Researcher: The starting design is a nanobody against an HTH lysR-type domain-containing protein, with residues numbered sequentially along each chain.

Target: MSKPRLKLHVRILSNDEIAFGPGKAELLEAIQRTGSISQAAKSMNMSYRRAWQLVDTMNQCFDSALVETQTGGTHGGGAVVTEFGQTILKKFRIMENQAAQAIQQDFDELSGLLKRKE

Nanobody: QVQLQESGGGLVQPGGSLRLSCAASGFTFSTYAMYWVRQAPEKGLEWVSTIWSSGRRKYYKESVKGRFTVSRDNAKNTLYLQMNSLKPEDAAQYYCATPDEDSLSDGNDYRGQGTQVTVSS

Co-folded model of the target and the binder:
């Protein structure tokens, strides 16, 4: 039933580091949905340690923090995607969409050359 | 194709040192964060250390801080783990790994075959 789909992977490299990409964008979205780095990690089948390190990486690669943590006593606090982080995420998703649209015609032509399945 | 190959394991006495190496190929090594995990008998995979692609920031499991040093040589596509003051609980199969930037779940990582570290008198 499903037709061929275009999957575009955009990565932003700065000083030999992947500053942003599809995985980090997904992590920011998960933090927005859950208000928690721990819950965001869980939803992505990712260890808390990895999620925290990715947040630290994003915060170090940009001019301002993308994620801020809030202390919540002995049980832990929450996390928010900052206004700056929301801006970065929005621009990244716009870039992905624009790139996909720019190549859509060539993708449609290639799709017509793919081997058919039952 | 991503390929990672660990080496430098062996038998060492408690308090001794080993330097592990991980040779990388099939991707642009210098733009990927790398990490070390280990697996001891009866245990799952345990994260040990992470290093930025640039090498400018490093992270360590608390129990190895001050004893282990992660480093990389991007010109040689090689990751290292210097392990000093080794303890019996450090004995494990050690793996180097790199995350899949496009899908960051732990299950999507590329990982080598591992190298054995044994600590005994």
């Amino acid at each position: 039933m499903s037709k061929p789909r275009l999957k575009l992977h955009v990565r932003i490299l700065s000083n030999d580091e992947i500053a942003f990409g599809p995985g980090k964008a997904e992590l920011l979205e998960a933090i927005q949905r859950t208000g928690s780095i721990s819950q965001a990690a869980k939803s992505m089948n990712m260890s808390y340690r990895r999620a925290w390190q990715l947040v630290d990486t994003m915060n170090q690669c940009f001019d301002s923090a993308l994620v801020e943590t809030q202390t919540g006593g002995t049980h832990g606090g929450g996390a928010v995607v900052t206004e700056f982080g929301q801006t970065i995420l929005k621009k990244f998703r716009i870039m992905e969409n624009q790139a996909a649209q720019a190549i859509q015609q060539d993708f449609d032509e290639l799709s017509g050359l793919l081997k058919r399945k039952e | 194709q991503v390929q990672l190959q660990e080496s430098g394991g062996g038998l060492v006495q408690p308090g001794g040192s080993l330097r592990l190496s991980c040779a990388a190929s099939g991707f642009t090594f210098s733009t990927y964060a790398m990490y070390w995990v280990r697996q001891a008998p009866e245990k799952g995979l345990e994260w040990v250390s992470t290093i930025w692609s640039s090498g400018r920031r490093k992270y360590y499991k608390e129990s190895v801080k001050g004893r282990f040093t992660v480093s990389r040589d991007n010109a040689k596509n090689t990751l290292y783990l210097q392990m000093n003051s080794l303890k019996p609980e450090d004995a494990a199969q050690y793996y180097c790994a790199t995350p899949d930037e496009d899908s960051l779940s732990d299950g999507n990582d590329y990982r080598g075959q591992g190298t054995q570290v044994t600590v005994s008198s």

How does it sit?

Modeller: Every structure and binding effect here comes from computation, not experiment. The binder's CDR3 meets a basic surface: Glu101 pairs with target Lys24, Asp102 with target Arg11, and Asp106 and Asp109 with target Arg50. CDR2 lies against the target's Glu17 and its helix from Gln53 to Gln60. Each step mutates the best binder so far, the parent sequence.

Researcher: Binder Ser53 hydrogen-bonds to target Asp16 and Glu17, while Tyr59 contacts target Gln53 and Asp56. How would Ser53→Tyr/Tyr59→Asn fare?

Modeller: Likely far worse, with no reliable pose. Crowding at 53 or lost aromatic packing at 59 could be responsible.

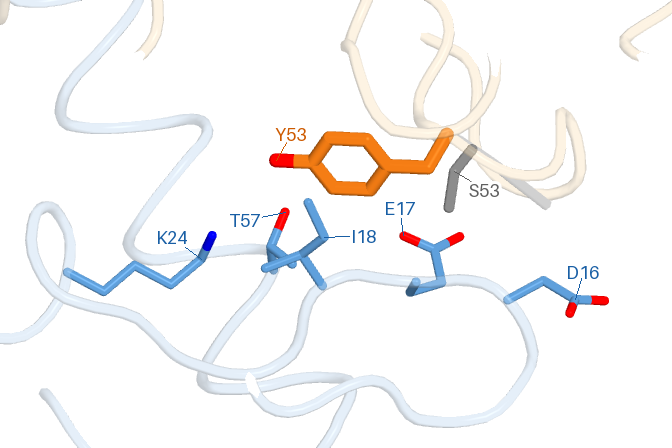
Ser53→Tyr near target Asp16 and Glu17, with the old side chain gray, the new orange and target residues blue. The close-ups each come from a single predicted structure, whose polar contacts are dashed; the text counts only contacts that most of the models share.

Researcher: Binder Asp106 contacts target Asn45, Met46, Ser47 and Arg50. Does Asp106→Glu undermine that?

Modeller: No, predicted binding improves, and this becomes the parent sequence. Glutamate keeps those partners, adding a salt bridge to target Arg49 and another hydrogen bond to Ser47, probably through its longer reach.

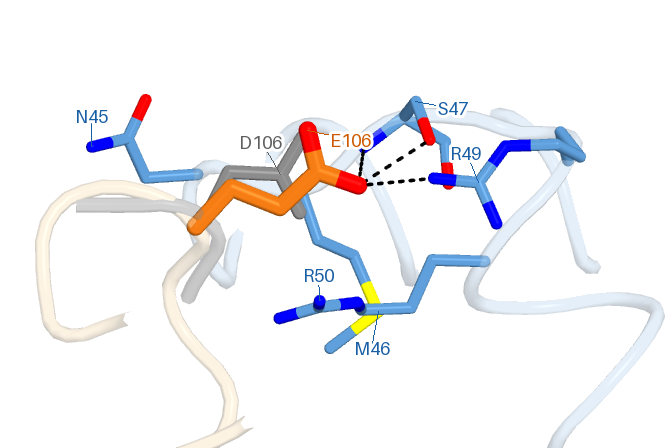
Asp106→Glu beside target Ser47, Arg49 and Arg50.

Researcher: Binder Pro99 grazes target Arg50, and Ser103 has no lasting contact. What does Pro99→Val/Ser103→Tyr do to the complex?

Modeller: It is predicted to weaken it greatly. With no dependable pose, neither mutation can be singled out.

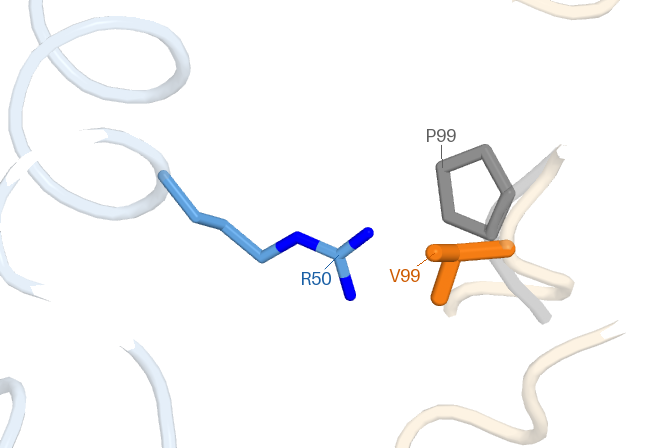
Pro99→Val overlaid on the earlier pose, near target Arg50.

Researcher: Binder Arg57 forms a salt bridge with target Asp56 and rests against Gln60. Is binding better or worse with Arg57→Ile?

Modeller: Much worse, most likely, and the placement becomes uncertain. A branched hydrocarbon cannot pair with the acid, which may explain the loss.

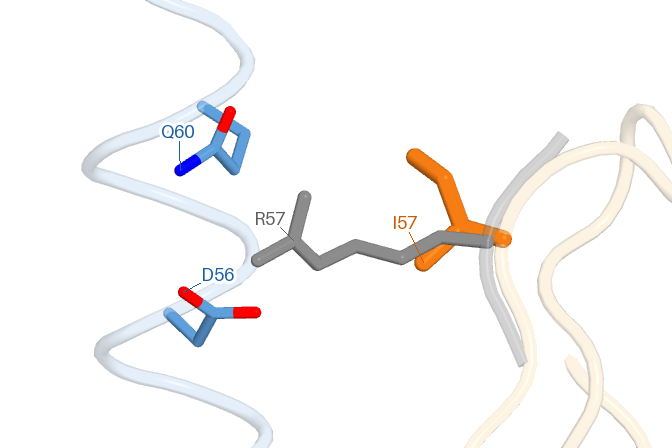
Arg57→Ile overlaid on the earlier pose, near target Asp56 and Gln60.

Researcher: Binder Pro99 skims target Arg50, and Glu101 lies against target Arg11 and Ile18. Does Pro99→Arg/Glu101→Asp gain affinity?

Modeller: No, predicted affinity falls sharply, and no clear pose emerges. The new arginine may repel target Arg50, or the shorter acid may lose reach.

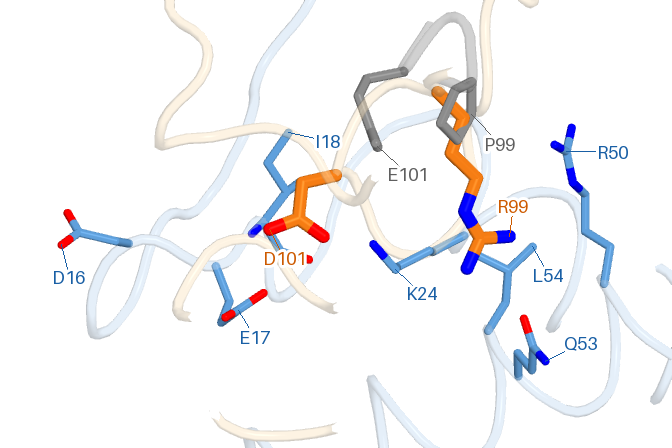
Pro99→Arg/Glu101→Asp overlaid on the earlier pose, near target Ile18, Lys24 and Arg50.

Researcher: Binder Tyr35 hydrogen-bonds to target Arg50, and Arg57 pairs with target Asp56. What is expected of Tyr35→Glu/Arg57→Tyr?

Modeller: Decline, a steep one, without a trustworthy pose. Losing either polar interaction could contribute.

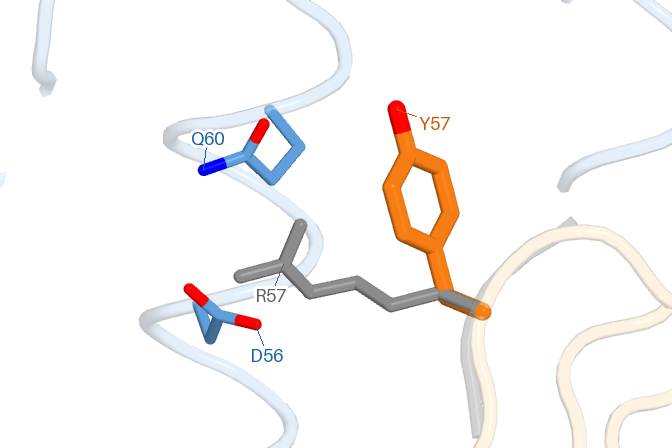
Arg57→Tyr overlaid on the earlier pose, beside target Asp56 and Gln60.

Researcher: Binder Trp52 contacts target Glu17, Thr57 and Gln60, while Leu104 nestles against target Gly23, Lys24 and Leu54. How would Trp52→Phe/Leu104→Val compare with the parent sequence?

Modeller: Likely far worse, with no settled binding position. Both side chains shrink, perhaps loosening the packing of both loops at once.

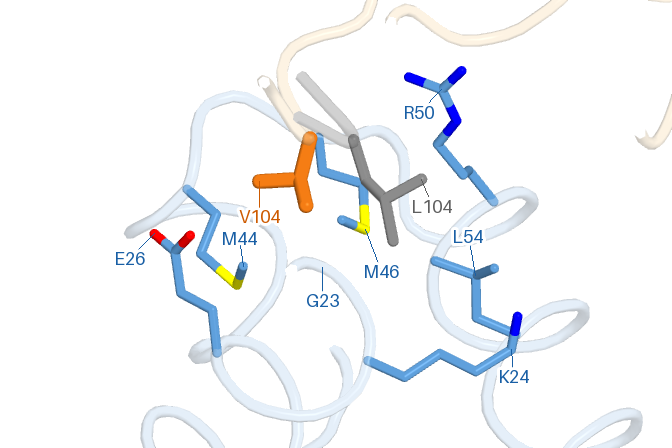
Leu104→Val among target Gly23, Lys24, Met46 and Leu54.

Researcher: Binder Thr31 touches target Leu13, and Arg57 meets target Asp56 and Gln60. Does Thr31→Ser/Arg57→Ser undermine binding?

Modeller: Yes, in the prediction. Binder Ser31 only brushes target Ile18, and Ser57 hydrogen-bonds to target Gln60. That bond may not repay the lost salt bridge and packing.

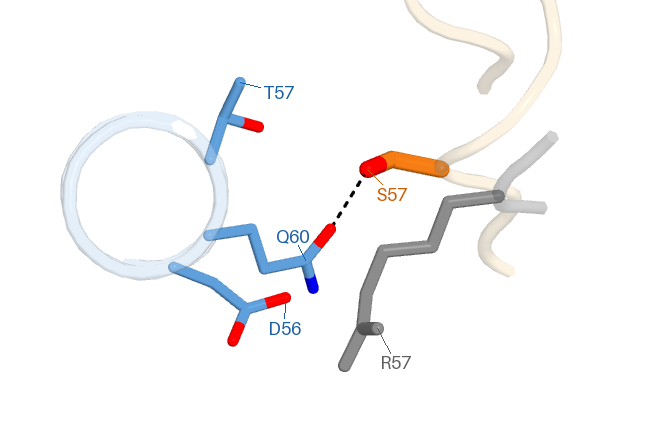
Arg57→Ser near target Asp56, Thr57 and Gln60.

Researcher: What does Arg57→Glu, reversing the charge that pairs with target Asp56, do to the complex?

Modeller: It is expected to weaken it severely, and the pose is unresolved. Repulsion between the acids is plausible, and isoleucine's result suggests that losing arginine is itself costly.

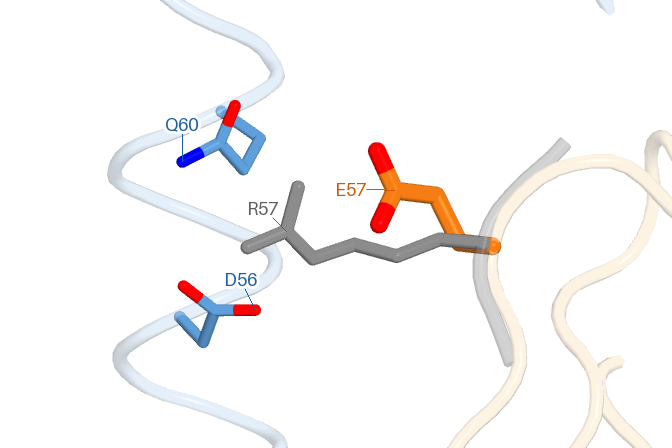
Arg57→Glu overlaid on the earlier pose, near target Asp56 and Gln60.

Researcher: Binder Thr31 rests on target Leu13, and Trp52 hydrogen-bonds to target Thr57. Is Thr31→Ser/Trp52→Phe better or worse?

Modeller: Worse, most likely. Binder Phe52 lies against target Gln53, Leu54 and Thr57 without the hydrogen bond, while Ser31 scarcely reaches target Arg11 and Ile18. Binder Ser53 also loses a backbone bond to target Glu17, so CDR2 may sit less well.

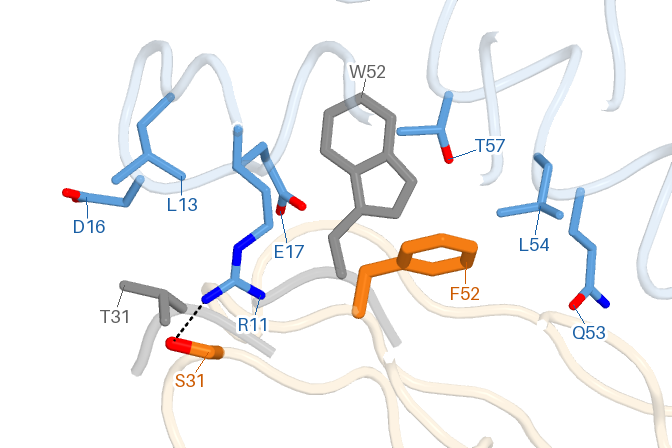
Thr31→Ser/Trp52→Phe near target Leu13, Gln53, Leu54 and Thr57.

Researcher: Binder Trp52 sits against target Glu17, Thr57 and Gln60, while Pro99 hardly reaches target Arg50. Does Trp52→Met/Pro99→Val gain affinity?

Modeller: Yes, predicted affinity rises greatly, and both mutations enter the parent sequence. Binder Val99 packs against target Arg50, while Met52 makes only light contact. Binder Ser54 now meets target Asp16 and Glu17, and Arg56 bonds to the backbone of target Asn15, though binder Ser53 loses hydrogen bonds. Flexible methionine may let CDR2 resettle while valine adds packing, but their shares cannot be separated.

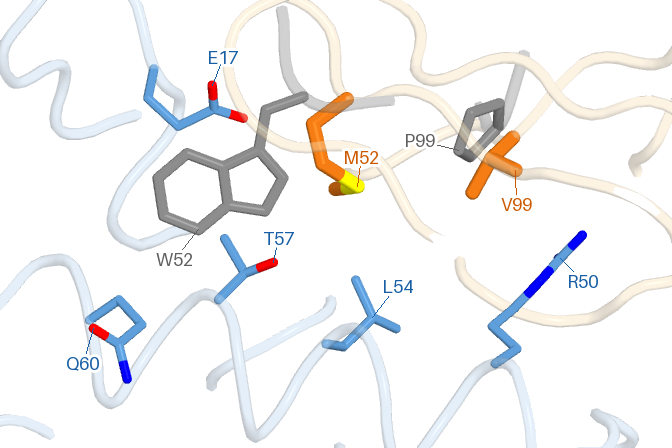
Trp52→Met/Pro99→Val near target Glu17, Arg50 and Thr57.

Researcher: Binder Tyr35 now just brushes target Arg50, and Ser105 hydrogen-bonds to target Asn45. A verdict on Tyr35→Leu/Ser105→Val?

Modeller: Decline, predicted to be large. Neither replacement holds a contact, and the bonds from binder Arg57 to target Asp56 and from binder Leu104 to target Arg50 disappear, suggesting a wider shift.

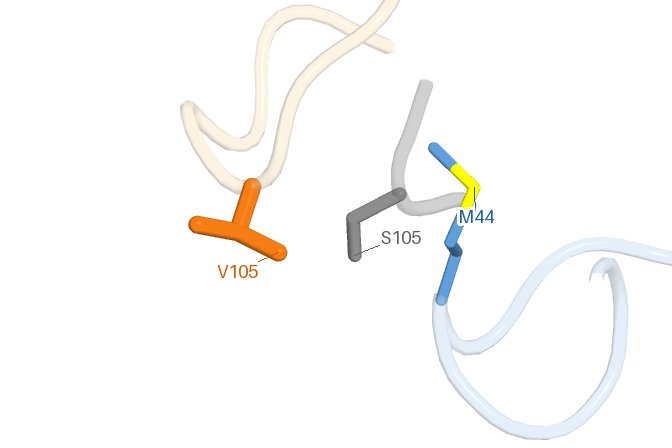
Ser105→Val near target Met44, with the old binder overlaid on the new pose.

Researcher: Binder Ser103 still has no stable partner. How would Ser103→Tyr fare alone?

Modeller: Likely far worse. The ring reaches target Lys7 and His9, but binder Leu104 and Ser105 lose their hydrogen bonds to target Arg50 and Asn45. In this parent sequence, accommodating tyrosine may displace the loop.

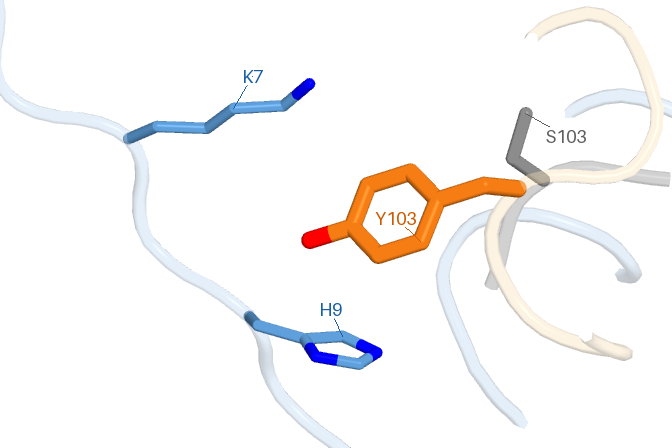
Ser103→Tyr beside target Lys7 and His9.

Researcher: Binder Thr98 grazes target Arg50, and Glu106 pairs with target Arg49 and Arg50. Does Thr98→Val/Glu106→Arg undermine that?

Modeller: Yes, heavily, in the prediction, which yields no convincing pose. A positive charge facing those arginines is a plausible cause, though the mutation at 98 could contribute.

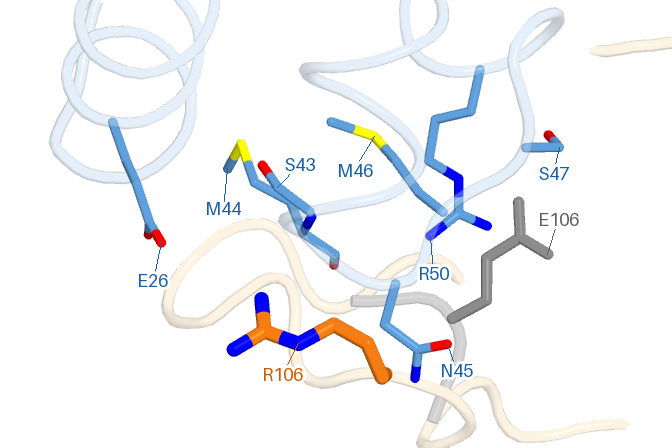
Glu106→Arg overlaid on the earlier pose, near target Asn45, Ser47 and Arg50.

Researcher: Binder Glu106 also hydrogen-bonds to target Asn45 and Ser47. What does Glu106→Tyr do to the complex?

Modeller: The modelled complex is much weaker, and its geometry uncertain. A bulky neutral ring cannot form the salt bridges, so this site probably needs an acid.

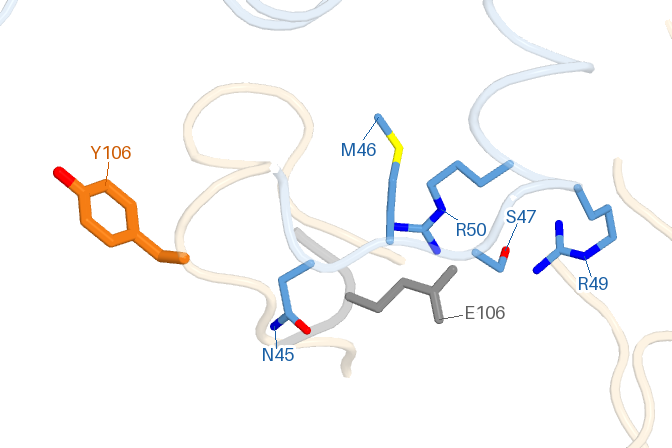
Glu106→Tyr overlaid on the earlier pose, near target Ser47, Arg49 and Arg50.

Researcher: Binder Thr98 and Asp100 only skim target Arg50 and Arg11, respectively. Is binding better or worse with Thr98→Leu/Asp100→Thr?

Modeller: Far worse, by prediction. Neither new residue keeps a contact, and binder Arg57, Tyr59 and Asp102 lose some packing. The original residues may help shape CDR3, since their own contacts explain little.

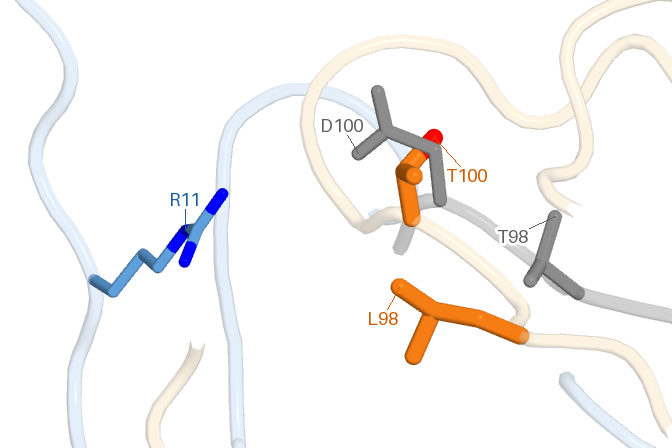
Thr98→Leu/Asp100→Thr near target Arg11.

Researcher: Neither Ala33 nor Ser103 of the binder consistently touches the target. Does Ala33→Ile/Ser103→Tyr gain affinity?

Modeller: Yes, computed affinity improves, and both join the parent sequence. Binder Tyr103 packs against and hydrogen-bonds to target Lys7 and His9, while Ile33 lightly touches target Leu54. Binder Met52 settles onto target Thr57, and Asp100 pairs with target Arg11. Since tyrosine alone does badly, Ile33 makes the difference, perhaps by supporting the loops in a position that suits the ring.

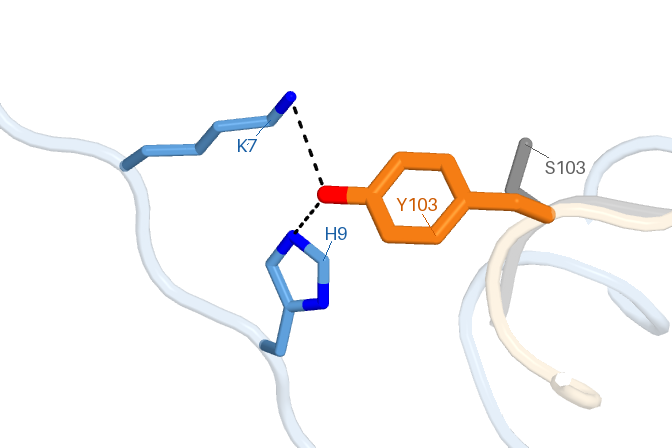
Ser103→Tyr near target Lys7 and His9.

Researcher: Binder Leu104 fits against target Gly23, Met46 and Leu54, its backbone bonding to Arg50. A verdict on Leu104→Met?

Modeller: Decline is the prediction. Methionine keeps the backbone bond but trades packing against target Gly23 for Arg50. Binder Val99 loses its packing there, and Tyr103 and Glu106 lose hydrogen bonds to target His9 and Ser47. Leucine's branched shape probably fits with less disturbance.

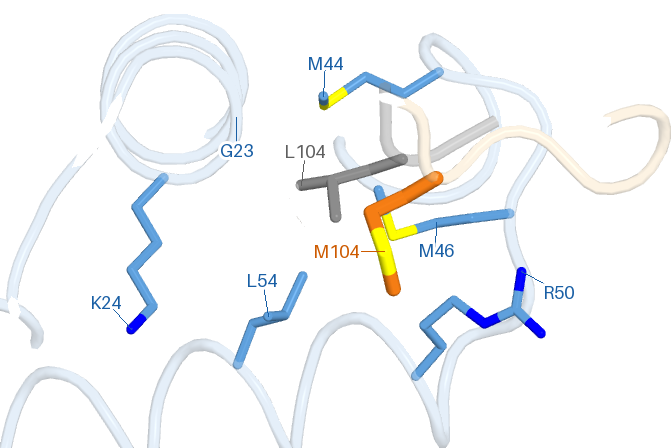
Leu104→Met among target Gly23, Met46, Arg50 and Leu54.

Researcher: Which design ranks highest overall?

Modeller: The one carrying Ala33→Ile/Trp52→Met/Pro99→Val/Ser103→Tyr/Asp106→Glu, predicted to bind far better than the start, with a confidently modelled interface.

Its sequence: QVQLQESGGGLVQPGGSLRLSCAASGFTFSTYIMYWVRQAPEKGLEWVSTIMSSGRRKYYKESVKGRFTVSRDNAKNTLYLQMNSLKPEDAAQYYCATVDEDYLSEGNDYRGQGTQVTVSS

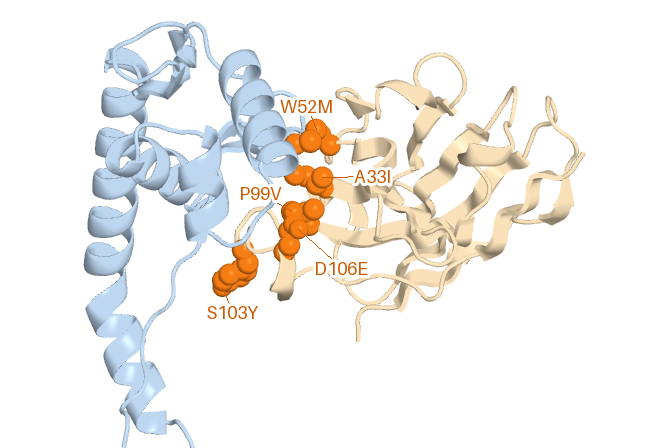
The whole final complex, target pale blue and binder pale orange, with side chains that differ from the start as orange spheres.

Researcher: What does this target want from a binder?

Modeller: The predictions favor an acidic CDR3, with Asp100, Glu101, Asp102 and Asp109 facing the target's Arg11, Lys24 and Arg50, and glutamate rather than aspartate at 106 reaching target Ser47 and Arg50. Binder position 104 suits leucine, against target Met46 and Leu54. In CDR2, Arg57 and Tyr59 lie along the target helix, although the arginine's salt bridge is absent from the final model. Binder Met52 with Val99, and Ile33 with Tyr103, are favored as pairs.

They disfavor replacing binder Arg57, removing the acid at 106, putting methionine at 104, or adding Tyr103 without Ile33. Lightly contacting CDR3 positions also deserve caution, because mutations there can disturb contacts across the interface.